# Reading a minibinder's interface with a RidA family protein

We start with an 83-residue minibinder that lays three strands and their neighbouring loops against its target, a RidA family protein from an unclassified Streptomyces. All structures and binding effects here are predicted by computation, not measured in a laboratory.

Here is the target: MTARITRISPEQLHRTPGYHHVTVVESGRTAYLAGQCPLDRDGSLVGPDSIERQVDQVVVNALAVLGAVQAQPQHVVRSVIYVRSDDADVLTIAWRRFNSSALGPAFASASTLLGVAQLGFTGQLVEVDLTVALPD

And here is the starting binder: SAAFEAALDEARDKLVDEHGVSEDNADDAVDALRDQYEDDADAILFQAKVEDGDRSFNAVITAQESEDGDGYDYTVHVFENAN

Predicted structure:
């Protein structure tokens, strides 16, 4: 049987810092998660001015949403990380913190990292958008 | 705190009962999580990677301030990592 999720990085493409260039899903249900923001249960921003504390809160929130659909980070098949910054060093900090966290397997699939001018909540520095191939 | 110790007990039980991790390796994970709490009791994310033979797992405790402002509520996540 072909694996349900296959991760492929062709040799002619550059070496990546953890993600795969292609993720293929053969079958099953797909969950599209809302962008996860660094807000607590009351909707208050956690860690103003701290990219690392905001990443940690986004990880907390992403794990909660994955749990709600009985999925795990390894079932994420597409991710986008948005960082409010024009500084590549800030993007690297966010990338490394996400990848070293328990959510890290989510970023082994097809992943995009973007710097953006603004995010939706006042003071928000980071957001993550995840697509999940639900386990059976 | 008593709340954090309860979360440690839950993490241990999930590793052993739900995932079949050996008691010794589950105890090591609990010790690592406890060490992180002792280093920073106000952290919101506590994480231990657990190896048990060829299998590996994450044991995670996340925190939110209690609604009454008297400490933290903790949530436990345990999952097996892909090879």
């Amino acid at each position: 049987m072909t694996a349900r999720i296959t991760r492929i990085s062709p040799e002619q493409l550059h070496r990546t810092p953890g993600y795969h260039h292609v993720t293929v899903v053969e079958s099953g249900r797909t969950a599209y998660l809302a962008g996860q923001c660094p807000l607590d249960r009351d909707g208050s921003l956690v860690g103003p001015d701290s990219i690392e504390r905001q990443v940690d809160q986004v990880v907390v929130n992403a794990l909660a949403v994955l749990g709600a659909v009985q999925a795990q980070p390894q079932h994420v098949v597409r991710s986008v990380i948005y960082v409010r910054s024009d500084d590549a060093d800030v993007l690297t900090i966010a990338w490394r913190r996400f990848n070293s966290s328990a959510l890290g397997p989510a970023f082994a699939s097809a992943s995009t990292l973007l710097g953006v001018a603004q995010l939706g909540f006042t003071g928000q520095l980071v957001e993550v958008d995840l697509t999940v191939a639900l386990p059976d | 705190s008593a709340a954090f110790e309860a979360a440690l007990d839950e993490a241990r039980d999930k590793l052993v009962d739900e995932h079949g991790v050996s008691e010794d390796n589950a105890d090591d994970a609990v010790d690592a999580l406890r060490d992180q709490y002792e280093d920073d009791a106000d952290a919101i994310l506590f994480q231990a990677k657990v190896e048990d033979g060829d299998r590996s797992f994450n044991a995670v405790i996340t925190a939110q301030e209690s609604e009454d402002g008297d400490g933290y509520d903790y949530t436990v996540h345990v999952f097996e990592n892909a090879n």

The binder's Ile44, Leu45 and Thr62 gather around Val60 on a target helix, and its His77 meets Leu63 further along that helix. Binder Gln47, Asn58 and Val60 face the target loop carrying Ser101 and Ala102, while binder Phe79 lies between that loop and the target's Gln72 and Pro73. Elsewhere, binder Gln64 reaches target Arg41, and binder Ala82 reaches target Gln74.

## Across the strands and the tail

In round 1, we mutate the binder's Phe79 to Ser on the third strand, and predicted binding is far weaker. The phenyl ring rests against target Gln72, Pro73 and Ala102, whereas with serine the binder cannot be placed reliably. A small polar side chain probably leaves that space unfilled, so phenylalanine stays.

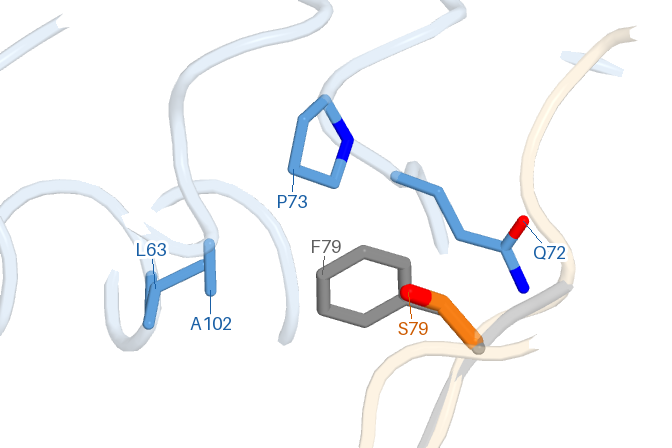
Phe79 to Ser, overlaid on the earlier pose, with the old side chain gray, the new one orange, and target Leu63, Gln72, Pro73 and Ala102 blue. These views use one predicted model apiece and draw its polar contacts as dashes; the discussion ignores those that don't recur across predictions.

Round 2 takes Gln64 to Met on the second strand, which is predicted to be tolerated, without gain. The side chain trades target Arg41 for target Val60, while binder Asn58 and Ala82 lose their packing. These changes may cancel out, and we keep glutamine.

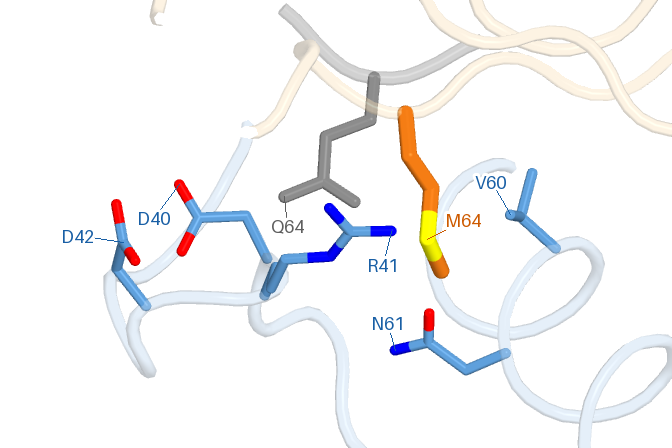
Gln64 to Met, with target Arg41, Val60 and Asn61.

Round 3, Asn81 to Ser in the binder's tail, is expected to reduce affinity. Asparagine only grazes target Gln74 and Pro105, yet the variant has no dependable pose. Such faint contacts do not explain the loss.

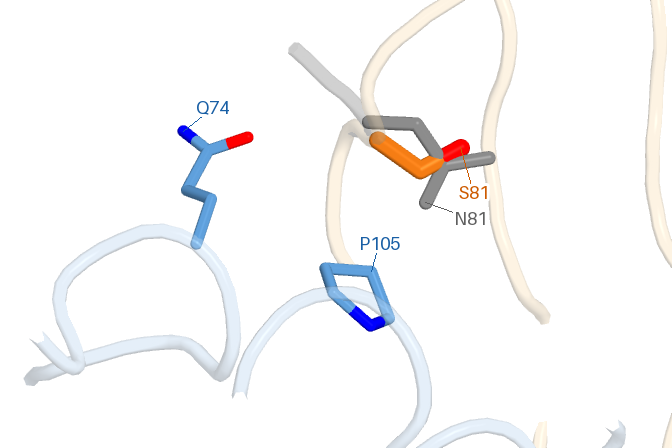
Asn81 to Ser, overlaid on the earlier pose beside target Gln74 and Pro105.

With Thr62 to Val in round 4, predicted binding is weaker. This second-strand threonine sits against target Val60, and with valine the binder's placement becomes uncertain. The two side chains are similar in shape, so the hydroxyl may matter, though the contacts do not show how.

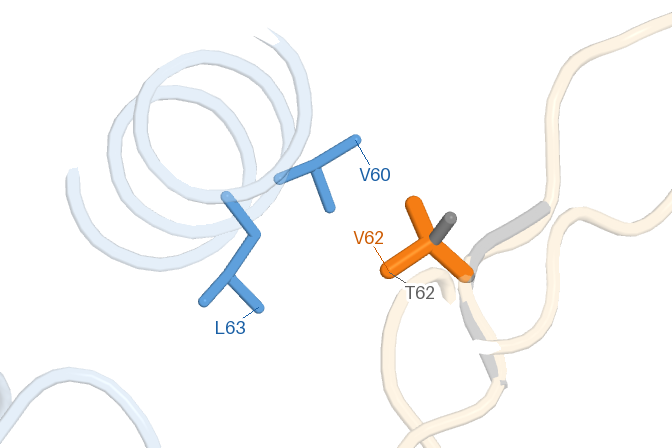
Thr62 to Val, overlaid on the earlier pose near target Val60 and Leu63.

## Around target Leu63 and the Ala102 loop

Round 5 changes His77 to Tyr on the third strand and is expected to enhance affinity. Both rings lie against target Leu63, but the larger tyrosine plausibly covers that nonpolar side chain better. Binder Gln47 also gains packing against target Ala102 as Asn58 and Phe79 lose theirs, and binder Ala82 stops packing against target Gln74. This becomes the best design so far.

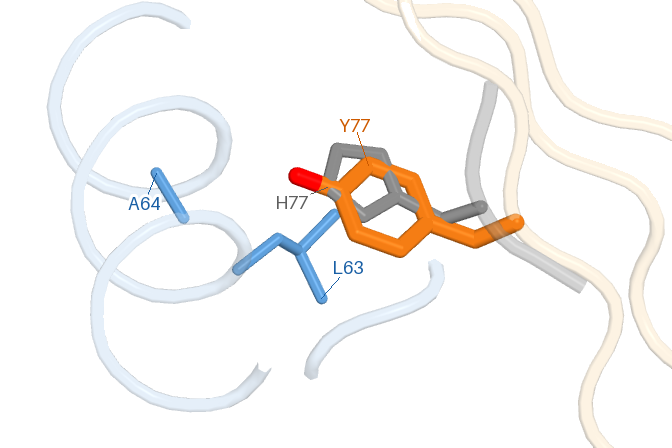
His77 to Tyr, beside target Leu63 and Ala64.

In round 6, Gln47 to Tyr on the first strand is predicted to be damaging. Tyrosine still touches target Ser101 and Ala102, but glutamine's hydrogen bond to the Ala102 backbone disappears. Packing alone seems a poor substitute for that bond, so we retain glutamine.

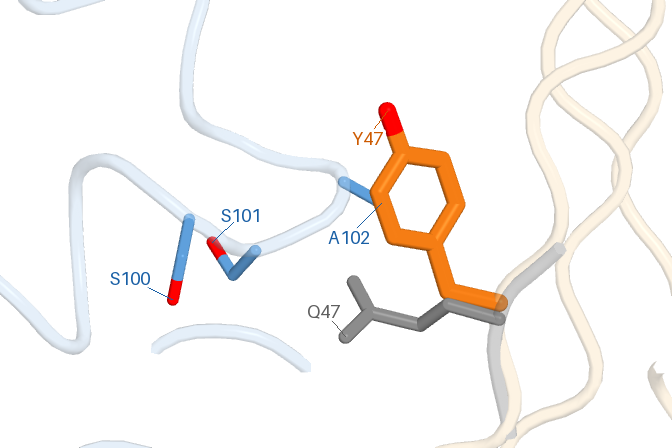
Gln47 to Tyr, with target Ser100, Ser101 and Ala102.

Round 7 turns Asn58 to Trp on the second strand, and predicted binding is stronger. Where asparagine hardly reaches target Ala102, the broad indole covers both Ser101 and Ala102. Nearby, binder Phe79 shifts from target Leu63 back to Ala102, while binder Gln47 and Val60 lose packing there. The added cover apparently outweighs those losses, and we carry Trp58 forward with Tyr77.

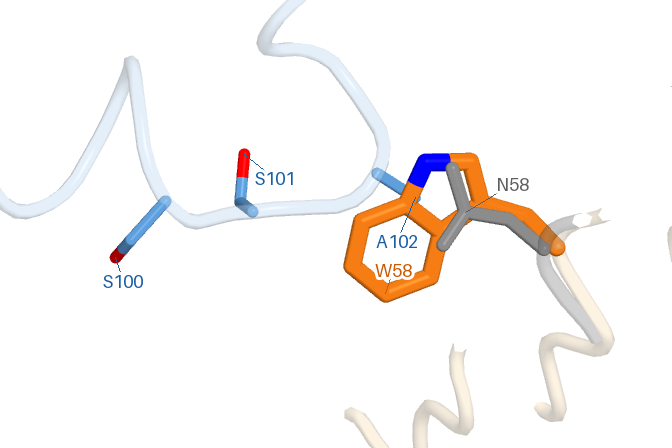
Asn58 to Trp, beside target Ser100, Ser101 and Ala102.

For round 8, Glu80 to Asp on the third strand leaves predicted binding about the same. Glutamate skims target Gln72 and Gln74. Aspartate makes a backbone hydrogen bond to Gln74, and binder Phe79 regains target Leu63, but with no clear benefit we keep glutamate.

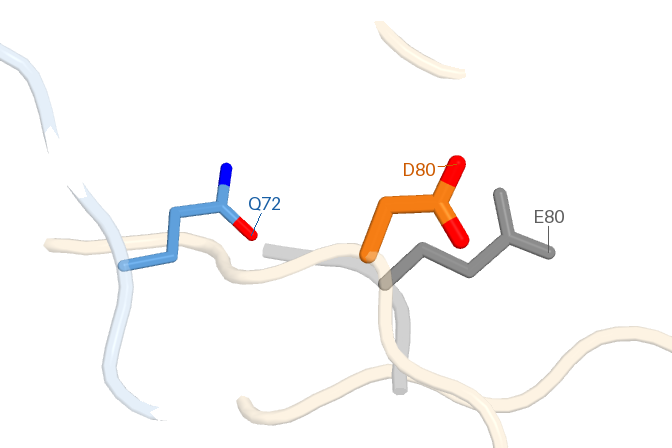
Glu80 to Asp, near target Gln72.

Round 9, Tyr77 to Glu, is expected to reduce affinity sharply. Glutamate scarcely reaches target Leu63, and binder Gln64 loses target Arg41. A charged carboxylate is probably a poor replacement for a ring lying against leucine.

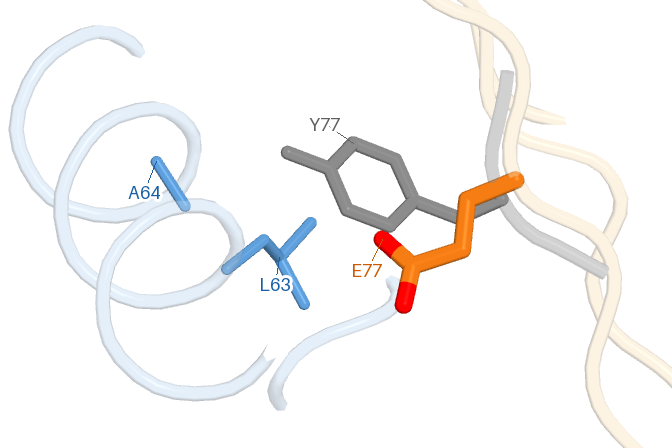
Tyr77 to Glu, with target Leu63 and Ala64.

In round 10 we take Tyr77 to Gly, and predicted binding is much weaker. Glycine makes no lasting target contact, and binder Gln64 again loses target Arg41, although binder Phe79 picks up target Leu63. Glycine may also loosen the strand, but all four residues seen here fit a preference for a large ring. Tyrosine stays.

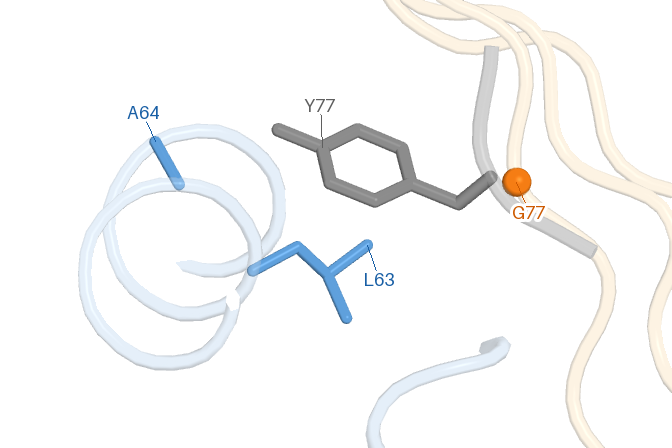
Tyr77 to Gly, near target Leu63 and Ala64.

## Target Arg41 and the face of the sheet

Round 11 tries Gln64 to Met with Trp58 and Tyr77 in place, and expected affinity is essentially unchanged. Glutamine's packing against target Arg41 dwindles to a glancing touch, which suggests that this contact contributes little. We leave glutamine in place.

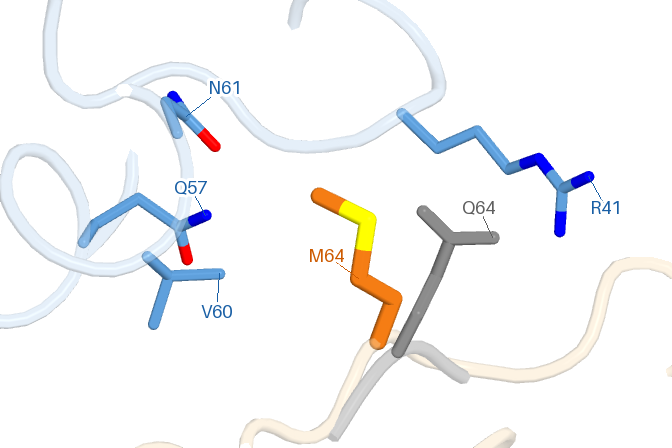
Gln64 to Met, with target Arg41, Gln57, Val60 and Asn61.

Glu67 to Ala, a loop mutation in round 12, is predicted to be tolerated. Glutamate leans on target Arg41 and forms a salt bridge with it, while alanine has no persistent contact. Surface ion pairs often add little because water competes for both charges, and that may apply here. The best design so far keeps Glu67.

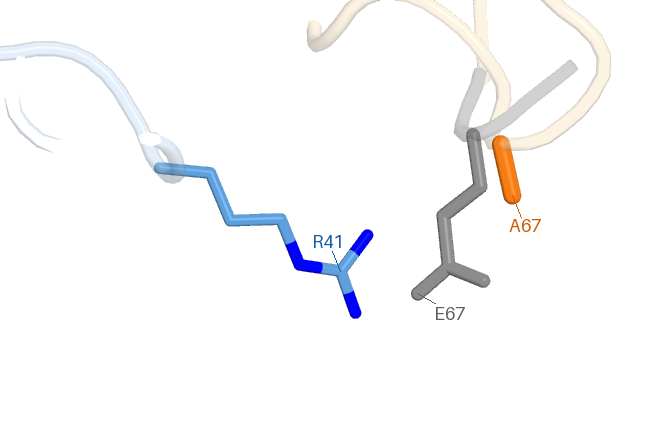
Glu67 to Ala, beside target Arg41.

Round 13 changes the binder's own Val60 to Ile on the second strand, and predicted binding weakens. Valine only brushes target Leu63 and Ala102, whereas isoleucine presses against both. More contact is therefore no guarantee of improvement. Perhaps the extra carbon crowds the neighbouring rings; valine stays.

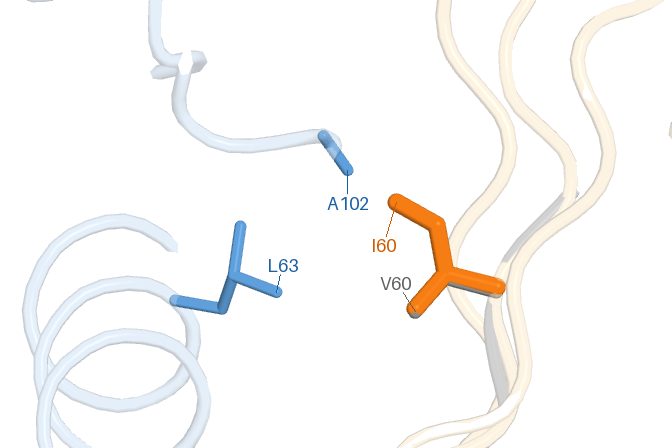
Binder Val60 to Ile, with target Leu63 and Ala102.

Round 14 combines Trp58 to Glu with Gln64 to Glu, and the pair is predicted to be severely damaging. Beforehand, tryptophan covers target Ser101 and Ala102 and glutamine meets target Arg41; afterwards, no reliable pose emerges. Losing the indole is a plausible cause, but neither mutation is tested alone.

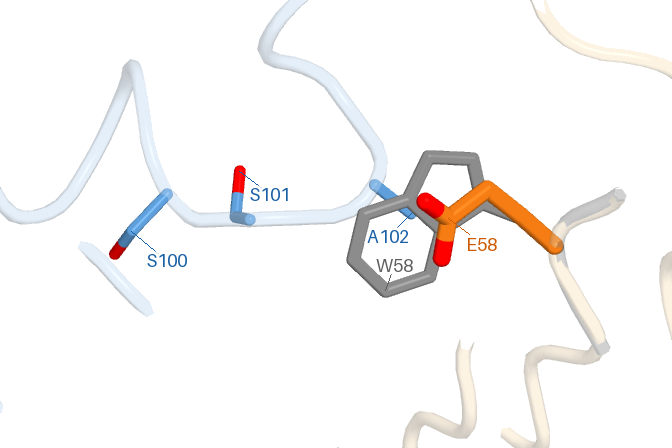
Trp58 to Glu, overlaid on the earlier pose beside target Ser100, Ser101 and Ala102.

In round 15, Glu80 to Arg makes little difference to predicted binding and is set aside. Glutamate lightly touches target Gln72 and Gln74, and arginine just grazes Gln74. With so little contact, the charge here seems unimportant.

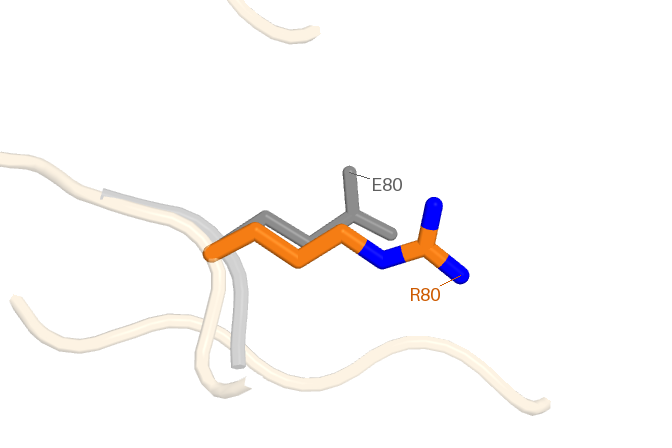
Glu80 to Arg, with no target residue close enough to be drawn.

## The target helix and the Gln74 patch

Round 16 mutates Leu45 to Pro on the first strand and is expected to reduce affinity. Leucine spans target Asp56, Val59 and Val60, but proline misses Val59, and binder Ile44 loses its hold on target Asp56, Gln57 and Val60. Proline's constrained backbone may distort the strand and displace its neighbour, so we keep leucine.

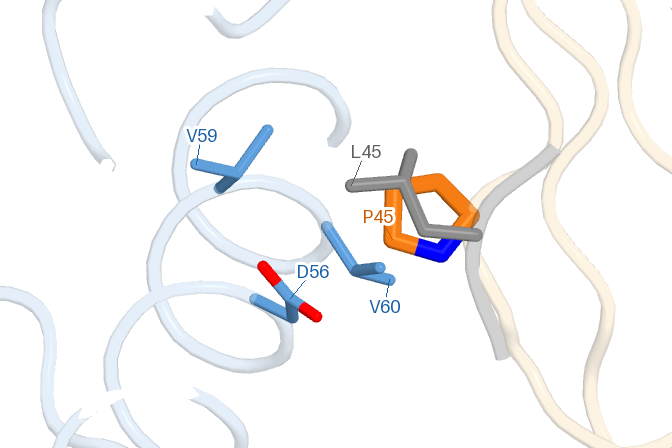
Leu45 to Pro, with target Asp56, Val59 and Val60.

Round 17 pairs Ile44 to Val with Phe79 to Trp, and together they are predicted to be advantageous. In its loop, the shorter valine keeps target Asp56 and Val60 but gives up Gln57. Tryptophan retains target Gln72, Pro73 and Ala102, adds Leu63 and hydrogen-bonds to Gln74. A larger ring with a hydrogen-bond donor could suit this partly polar patch, though we cannot separate the two effects. Both mutations go forward.

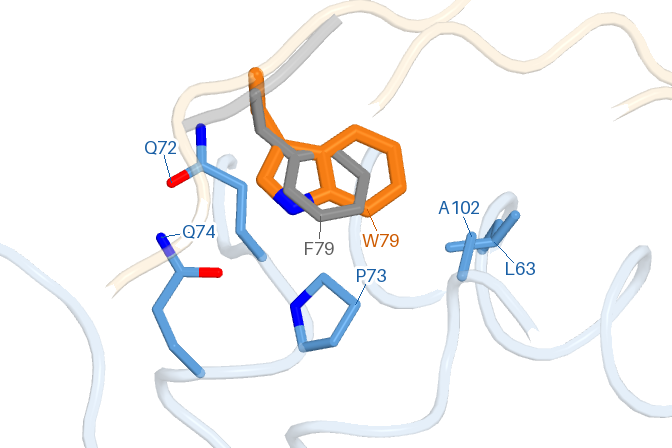
Phe79 to Trp, among target Leu63, Gln72, Pro73, Gln74 and Ala102.

With Leu45 to Gln in round 18, predicted binding is far weaker. Glutamine still touches target Asp56 and Val59 and adds a hydrogen bond to Asp56, but it loses Val60. Binder Gln47 gains a hydrogen bond to the backbone of target Ser100, while binder Trp79 loses its bond to target Gln74. The new polar contacts apparently cannot replace leucine's cover of both valines.

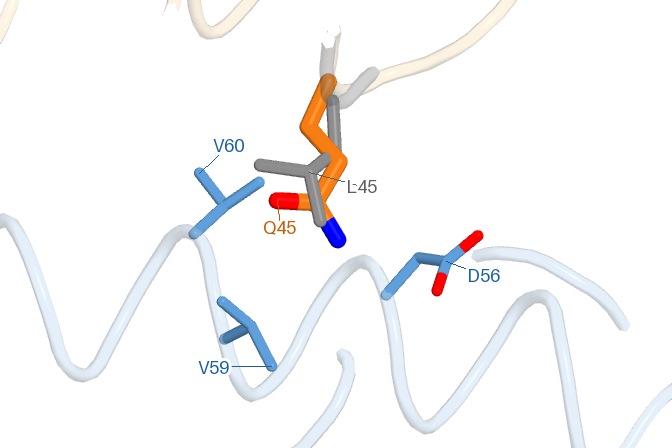
Leu45 to Gln, beside target Asp56, Val59 and Val60.

## The whole interface

The best design overall comes from round 17 and carries Ile44 to Val, Asn58 to Trp, His77 to Tyr and Phe79 to Trp. Its interface is modelled with confidence, and its predicted binding is far stronger than that of the starting design.

Its sequence is: SAAFEAALDEARDKLVDEHGVSEDNADDAVDALRDQYEDDADAVLFQAKVEDGDRSFWAVITAQESEDGDGYDYTVYVWENAN

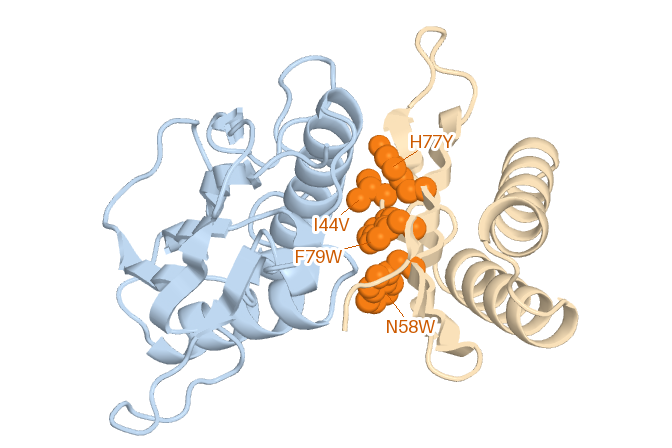
The final complex, with the target pale blue, the binder pale orange and the side chains that differ from the start as orange spheres.

So what does this target want? The predictions favor large aromatic side chains on the binder's sheet: Trp58 over target Ser101 and Ala102, Tyr77 against target Leu63, and a ring at 79 beside target Pro73, where tryptophan is tested only together with Val44. They also favor nonpolar Leu45 across target Val59 and Val60, Gln47 for its hydrogen bond to the target backbone, and keeping the binder's Val60, Thr62 and Asn81.

Binder positions 64, 67 and 80 appear more forgiving of the single mutations tried. The changes to avoid are small or charged replacements for the rings, proline or a polar side chain at 45, and extra bulk at binder position 60.